Interviewer: A small alanine on a target helix meets all three binding loops of our starting nanobody. The target is a putative pterin-4-alpha-carbinolamine dehydratase from bacteria.

Its sequence is: MTDLARQHCTSLPAGTPPLAIAQWQALQAQLDAAWQVVDGHHLRRAYRLPDFASGLALVNRIGALAEAEDHHPDLLLAWGRVEVTLWTHSVGGLSMNDFILAAHIDRLAP

The nanobody starts as: QVQLVESGGGLVQTGDSLRLSCAASGRTDSIFFLGWFRQAPGKERELVAAILILADIAYYADFAKGRFTISRDNAKNMLYLRMSSLKPEDTAVYYCAAALRLGKYNSVELYDYWGQGTQVTVSS

In silico complex, binder last:
């Protein structure tokens, strides 16, 4: 279990700045290699799946985790594909919560 | 629709280990969380540990991390709490609880079904 996967999402103080490039680069190294940071602003990962039903099952598992952590991604479900996008609206970019949730998502069994 | 029955409580000494068990029956296929809460005299009921069933991920309160382990046996519909390195402040009634809806793992209000509780007393 990664160090991030042992942590849980928390409420962030008002005015919390987005993570700096050195910070999120170090955190990204703890995630599955398929995660990408886009424009220093959000995390994104795509899954290829054999059908729509397996994508829906994955989306439901990610959704349950997001509710448990009270931190929510954008989820795109299409036939054979799921995309997960994480950023923190109150921060205007990446926060620790985005990386924590991504690490939990990496632990979901197929 | 869900029935929960705890067992395994008792009087133990500081430093001892104890395993609590919870038998779940009824509409167990609708459960999103199975967990343990505790309530000490004069305190509010608080999460000890919970399992998010769909994700098969365990959550722990800070006081439980490193000392307590939650696990389940799906075939037997059993939930377990192994408690080690027990301290007098762990003295409480321990409750098994089930949530049939999604939400924040440590919110007492999320859990719709509760067992009767089992007393754990840790002497100094």
């Amino acid at each position: 279990m990664t160090d991030l996967a042992r942590q849980h999402c928390t409420s962030l103080p008002a005015g919390t700045p987005p993570l700096a490039i050195a910070q999120w680069q170090a955190l990204q190294a703890q995630l599955d290699a398929a995660w990408q940071v886009v424009d220093g602003h959000h995390l994104r990962r795509a899954y290829r799946l054999p059908d729509f039903a397996s994508g829906l099952a994955l989306v439901n598992r990610i959704g349950a985790l997001a509710e448990a952590e009270d931190h929510h991604p954008d989820l795109l479900l299409a036939w054979g594909r799921v995309e997960v996008t994480l950023w923190t609206h109150s921060v205007g970019g990446l926060s620790m919560n985005d990386f924590i949730l991504a690490a939990h998502i990496d632990r979901l069994a197929p | 629709q869900v029935q929960l029955v705890e067992s395994g409580g008792g009087l133990v000494q500081t430093g001892d280990s104890l395993r609590l068990s919870c038998a779940a029956s009824g509409r167990t296929d609708s459960i999103f969380f199975l967990g343990w809460f505790r309530q000490a005299p004069g305190k509010e009921r608080e999460l000890v540990a919970a399992i998010l069933i769909l994700a098969d991920i365990a959550y722990y309160a800070d006081f439980a991390k490193g000392r307590f382990t939650i696990s389940r046996d799906n075939a037997k519909n059993m939930l377990y709490l192994r408690m080690s390195s027990l301290k007098p402040e762990d003295t409480a009634v321990y409750y098994c609880a089930a949530a049939l809806r999604l939400g924040k793992y440590n919110s007492v209000e999320l859990y719709d079904y509760w067992g009767q509780g089992t007393q754990v007393t840790v002497s100094s």

How do they fit together?

Designer: That alanine is the target's Ala68, numbering sequentially along each chain rather than by an antibody scheme. The binder's Phe33, Tyr59 and Tyr105 rest against it, while Gly103 and Tyr105 form backbone hydrogen bonds with it. Nearby, the binder's Leu52, Leu54 and Leu102 gather around target Ala64. Every structure here, and every gain, loss or lack of change, is computed rather than measured. Each design is made from the best so far, called the template.

Interviewer: What does Ala55Ile do in the binder's CDR2 loop?

Designer: It is predicted to strengthen binding. Alanine only grazes target Leu108, whereas isoleucine lies against Arg61, Leu65 and Leu108. Covering this largely nonpolar patch probably outweighs the lost contact between binder Leu54 and target Ala64. This design becomes the template.

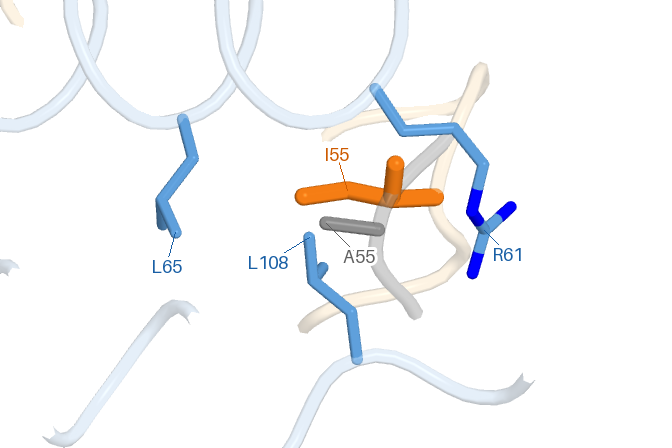
Ala55Ile is shown with the old side chain in gray, the new in orange, and target Arg61, Leu65 and Leu108 in blue. Throughout, dashed lines are the polar contacts of just the one model drawn; the description keeps to bonds found in a majority of the models.

Interviewer: And Ile57Phe, in the same loop?

Designer: The prediction is stronger binding. Isoleucine hardly reaches target Leu108, but phenylalanine settles against Leu65, Arg107 and Leu108. A broad ring plausibly suits both the leucines and the long arginine side chain. Phe57 is carried forward.

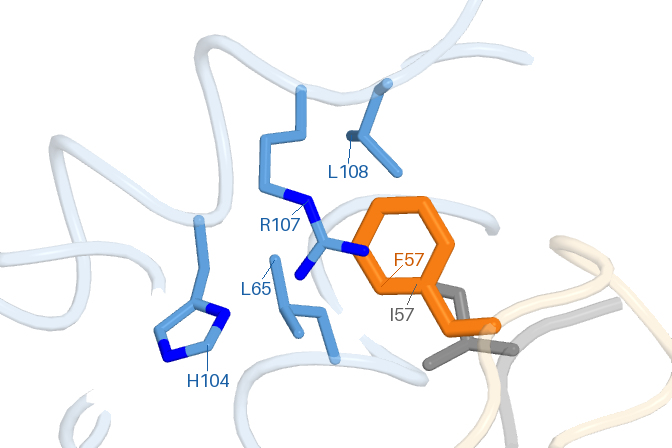
Ile57Phe appears beside target Leu65, His104, Arg107 and Leu108.

Interviewer: What about Gly103Ser, in CDR3?

Designer: That is predicted to weaken binding greatly. Glycine makes a backbone hydrogen bond with target Ala68, and with serine the nanobody has no reliable placement. Such a close approach may leave no room for a side chain. The template keeps glycine.

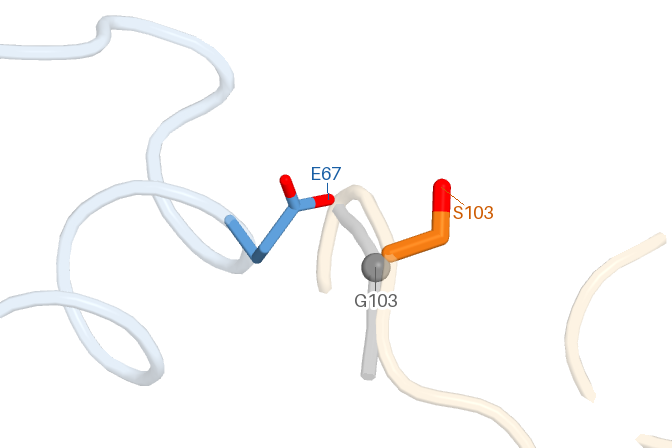
Gly103Ser is drawn with target Glu67.

Interviewer: How does Gly103Asp compare with the template?

Designer: Predicted binding is far weaker, so it is dropped. The complex is too uncertain to show whether the bond to target Ala68 survives. Aspartate adds bulk, and its charge could also be unwelcome near target Glu67.

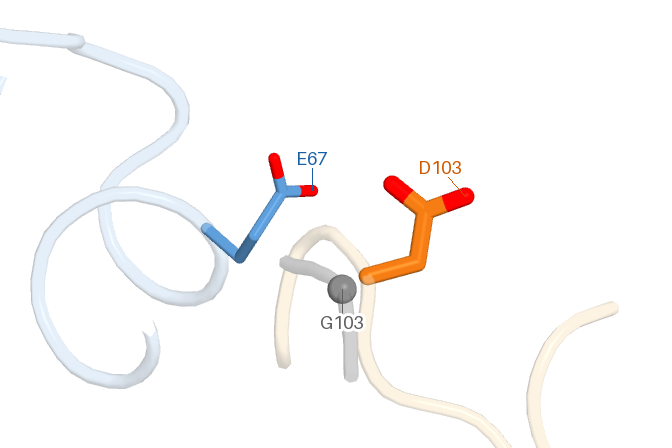
Gly103Asp is shown near target Glu67.

Interviewer: Back in CDR2, what comes of Tyr59Leu?

Designer: It is predicted to weaken binding sharply. Tyrosine touches target His8 and Ala68, while leucine keeps only His8. The backbone of binder Tyr60 gains a hydrogen bond to His8, but binder Phe57 loses target Arg107 and Leu108. The tyrosine ring may therefore help seat the surrounding loop, and it stays.

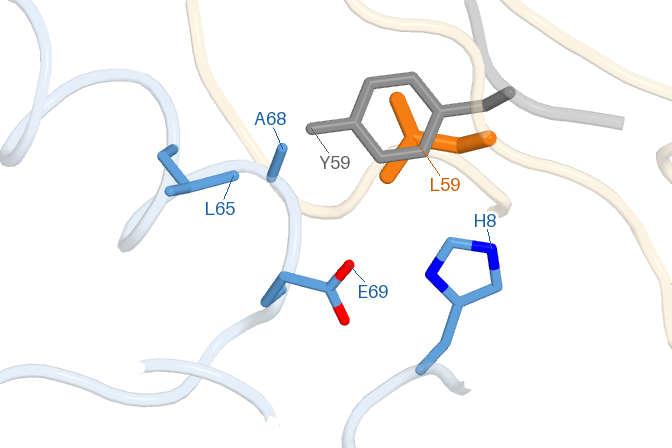
Tyr59Leu appears with target His8, Leu65, Ala68 and Glu69.

Interviewer: And Phe33Val, in CDR1?

Designer: Binding is predicted to weaken. Phenylalanine reaches target Ala68, but the shorter valine finds no lasting contact. Binder Leu52 shifts from target Ala64 to Ala68, and binder Tyr105 loses its His8 contact and its backbone bond to Ala68. New contacts, from binder Leu54 to target Asn60 and binder Tyr59 to target Glu69, apparently fail to compensate. Phe33 remains.

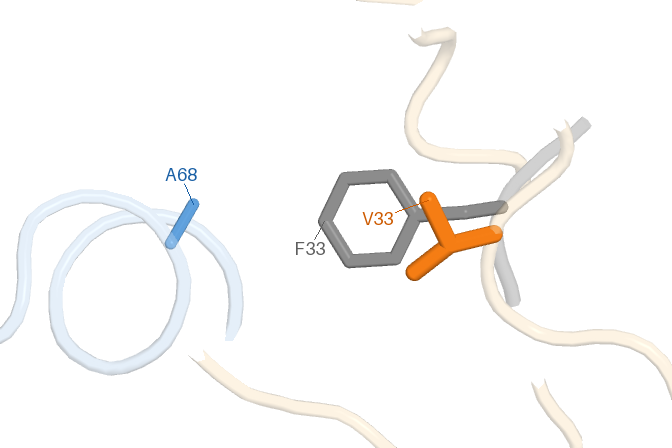
Phe33Val is drawn beside target Ala68.

Interviewer: What happens with Gly103His?

Designer: A large loss of binding is predicted, and the template is unchanged. No dependable arrangement emerges for this design. A ring may be hard to accommodate where glycine brings the backbone up to target Ala68.

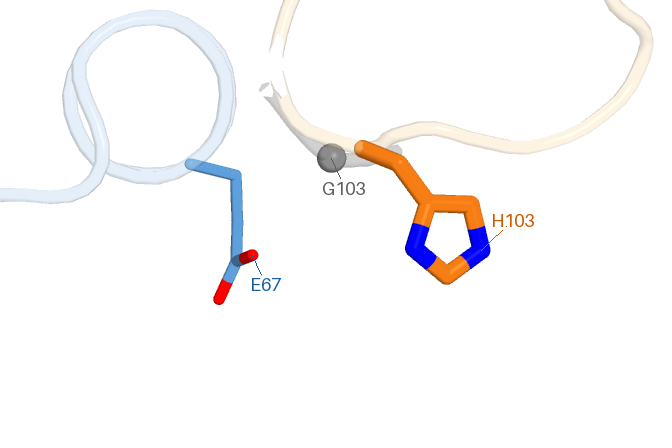
Gly103His is shown with target Glu67.

Interviewer: Next door in CDR3, how does Leu102Met fare?

Designer: It is predicted to weaken binding severely. Leucine fits against target Ala64 and Glu67, whereas the methionine design cannot be placed with confidence. Both side chains are hydrophobic, so leucine's branched, less flexible shape may be what matters. Leu102 is retained.

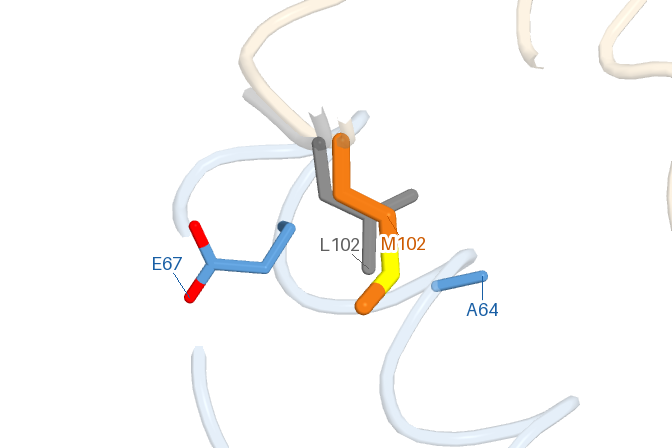
Leu102Met appears alongside target Ala64 and Glu67.

Interviewer: Suppose Leu52Gln in CDR2 comes together with Gly103His?

Designer: The pair is predicted to weaken binding greatly, and neither is kept. In the template, Leu52 touches target Ala64 and Gly103 bonds to Ala68; the new design has no trustworthy interface. Gly103His already fares this badly alone, so the effect of glutamine cannot be separated out.

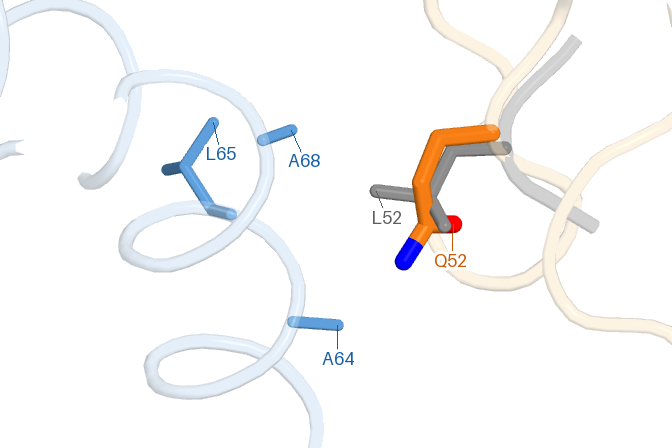
Leu52Gln is drawn with target Ala64, Leu65 and Ala68.

Interviewer: What does Tyr105Thr do in CDR3?

Designer: Much weaker binding is predicted, so it is set aside. Tyrosine lies against target His8 and Ala68 and bonds to the Ala68 backbone. With threonine, the binder's position is unresolved. A short side chain that branches near the backbone may be unable to span that surface.

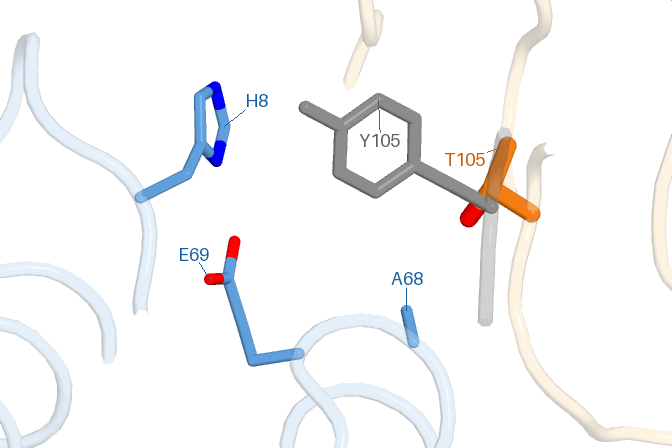
Tyr105Thr is shown beside target His8, Ala68 and Glu69.

Interviewer: And Tyr105Arg?

Designer: This substitution is predicted to strengthen binding. Arginine preserves tyrosine's packing and backbone bond, and adds a hydrogen bond to target His8. Its long stem and polar tip seem to suit this spot, even though binder Tyr59 loses target Ala68 and binder Lys104 loses hydrogen bonds to the backbone of target Glu67 and Glu69. Arg105 joins the template.

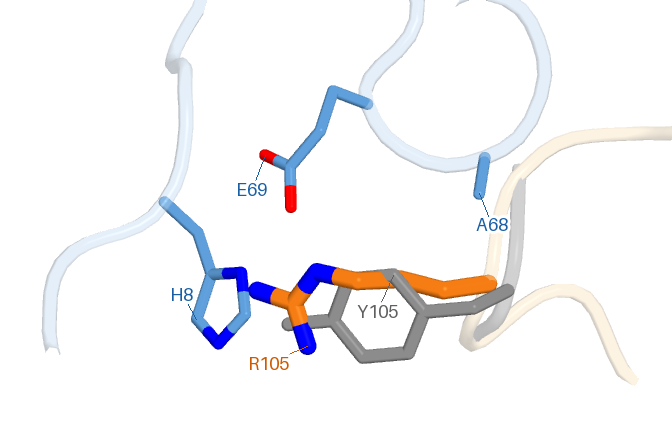
Tyr105Arg is shown beside target His8, Ala68 and Glu69.

Interviewer: What about its neighbour, with Lys104Asn?

Designer: Binding is predicted to weaken substantially. Lysine rests against target Asp70, while asparagine leaves no credible model of the complex. Losing both length and a positive charge beside an acidic residue could explain that. Lysine stays.

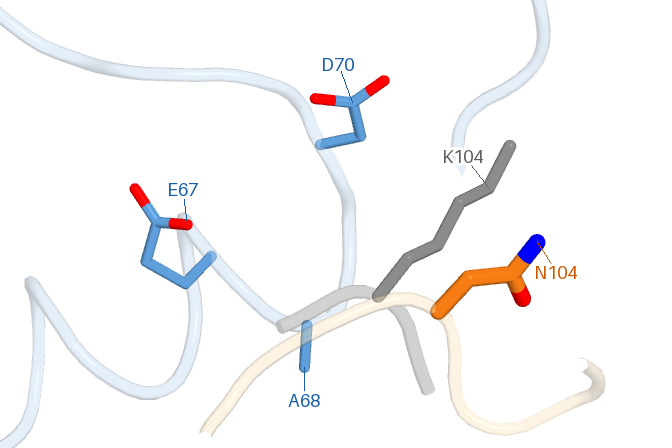
Lys104Asn appears with target Glu67, Ala68 and Asp70.

Interviewer: Returning to CDR2, how does Ile55Trp turn out?

Designer: It is predicted to weaken binding drastically. Isoleucine nestles against target Arg61, Leu65 and Leu108, but the tryptophan design finds no convincing fit. Its double ring is probably too large for the space, and the template keeps isoleucine.

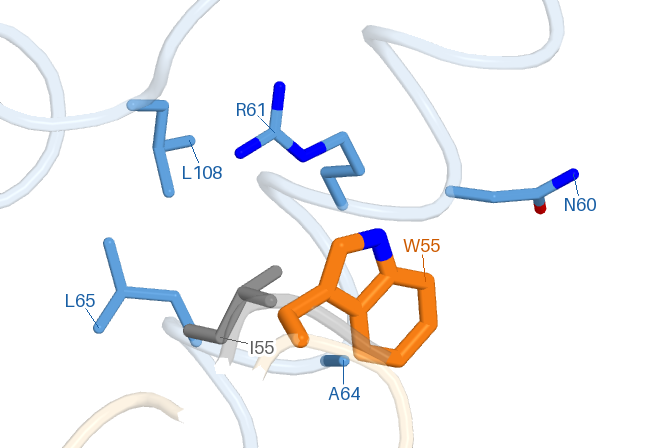
Ile55Trp is drawn among target Asn60, Arg61, Ala64, Leu65 and Leu108.

Interviewer: And Ile55Val, combined with Ser107Thr in CDR3?

Designer: Together they are predicted to strengthen binding, and both enter the template. Valine keeps the contacts with target Arg61, Leu65 and Leu108, while binder position 107 has no persistent target contact before or after. Elsewhere, binder Leu52 gains target Leu65, and binder Lys104 recovers its backbone bond with target Glu67. The loops may sit more snugly, but neither substitution can be credited alone.

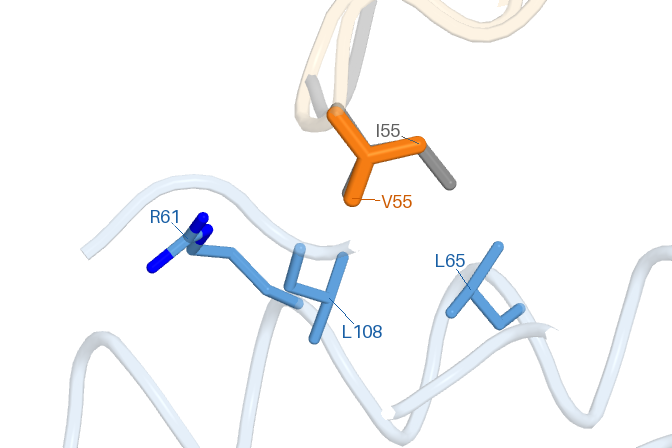
Ile55Val appears with target Arg61, Leu65 and Leu108.

Interviewer: On that template, what does Gly103Asn do?

Designer: Predicted binding weakens steeply, so glycine remains. Where the template bonds to target Ala68, this design gives no clear geometry. Asparagine can often adopt backbone angles typical of glycine, which hints that space is also limiting here.

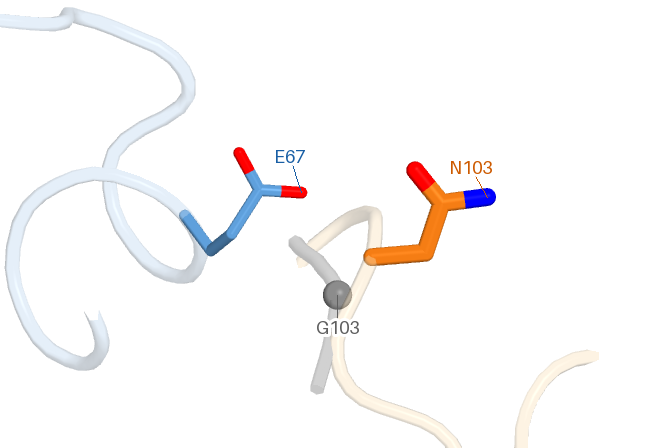
Gly103Asn is drawn near target Glu67.

Interviewer: And Gly103Arg?

Designer: It too is predicted to weaken binding greatly and is discarded. Arginine might in principle pair with target Glu67, yet no reliable complex results. Small, large, acidic and basic replacements all fare badly, suggesting that the backbone approach to target Ala68 depends on glycine itself.

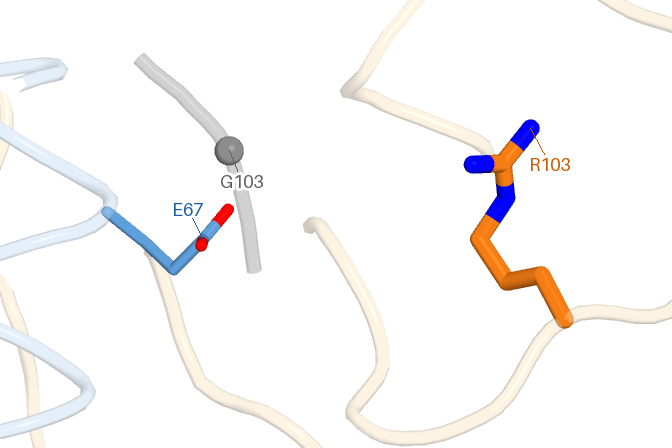
Gly103Arg is laid onto the earlier design's pose, with target Glu67.

Interviewer: What follows from Arg105Gly?

Designer: The prediction is far weaker binding. Arginine's packing and hydrogen bonds with target His8 and Ala68 disappear, and glycine holds no stable contact. Binder Gly103 and Lys104 also lose their backbone bonds to the target, and binder Leu52 loses target Leu65. The side chain probably helps hold this stretch of CDR3 in place, and Arg105 is retained.

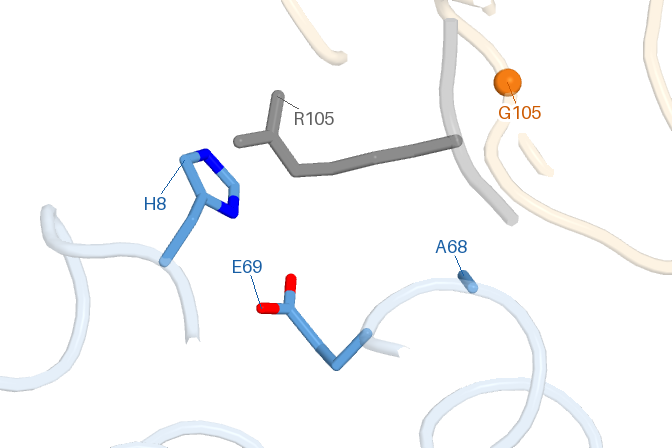
Arg105Gly is shown with target His8, Ala68 and Glu69.

Interviewer: How about Leu52Ser with Leu54Asn, both in CDR2?

Designer: They are predicted to weaken binding severely. In the template, Leu52 covers target Ala64 and Leu65, and Leu54 covers Asn60, Arg61 and Ala64. The polar pair leaves the docking uncertain, plausibly because hydrophobic cover over the helix is lost. Their separate effects are unknown, and neither is carried forward.

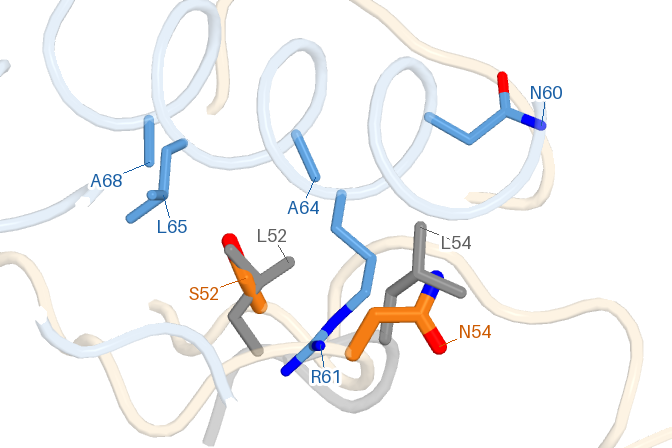
Leu52Ser and Leu54Asn appear with target Asn60, Arg61, Ala64, Leu65 and Ala68.

Interviewer: And Leu52Pro?

Designer: That is predicted to weaken binding greatly, so leucine stays. No well-defined interface replaces its contacts with target Ala64 and Leu65. Proline has less reach and constrains the backbone, and either could be responsible.

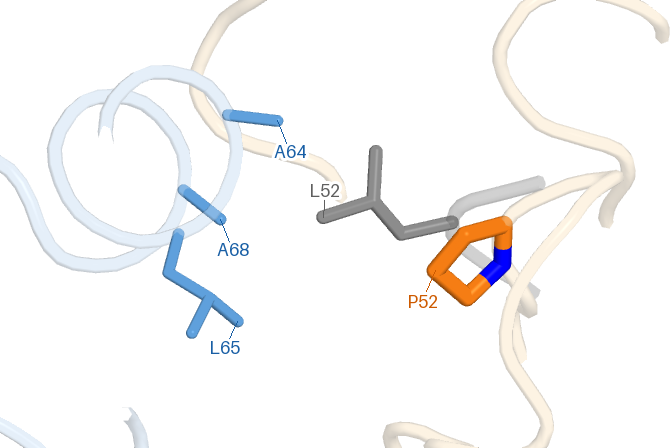
Leu52Pro is laid onto the earlier design's pose, with target Ala64, Leu65 and Ala68.

Interviewer: Which design comes out best overall?

Designer: The one carrying Ala55Val, Ile57Phe, Tyr105Arg and Ser107Thr relative to the start. It is predicted to bind far more strongly than the starting nanobody, and its interface is modelled with confidence.

Its sequence is: QVQLVESGGGLVQTGDSLRLSCAASGRTDSIFFLGWFRQAPGKERELVAAILILVDFAYYADFAKGRFTISRDNAKNMLYLRMSSLKPEDTAVYYCAAALRLGKRNTVELYDYWGQGTQVTVSS

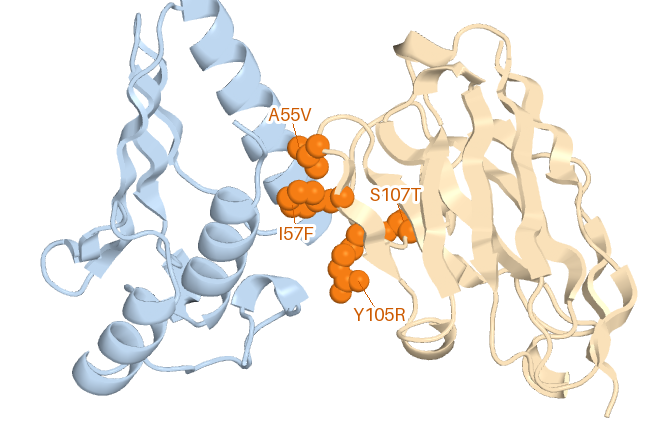
The whole final complex shows the target in pale blue, the binder in pale orange, and side chains that differ from the start as orange spheres.

Interviewer: So what does this target want from a binder?

Designer: The predictions favor a hydrophobic CDR2 over the target's helices. That means leucines at binder positions 52 and 54 around target Ala64, a compact branched residue such as valine or isoleucine at 55, and phenylalanine at 57 against target Leu65, His104, Arg107 and Leu108. They also favor keeping the binder's aromatic Tyr59 and Phe33.

In CDR3, they favor a backbone that hydrogen bonds to target Glu67 and Ala68, with leucine at binder position 102, glycine at 103, lysine at 104 beside target Asp70, and arginine at 105 reaching target His8. They argue against every tested replacement of Gly103, methionine at 102, short residues at 104 or 105, tryptophan at 55, proline at 52, and making 52 and 54 polar together.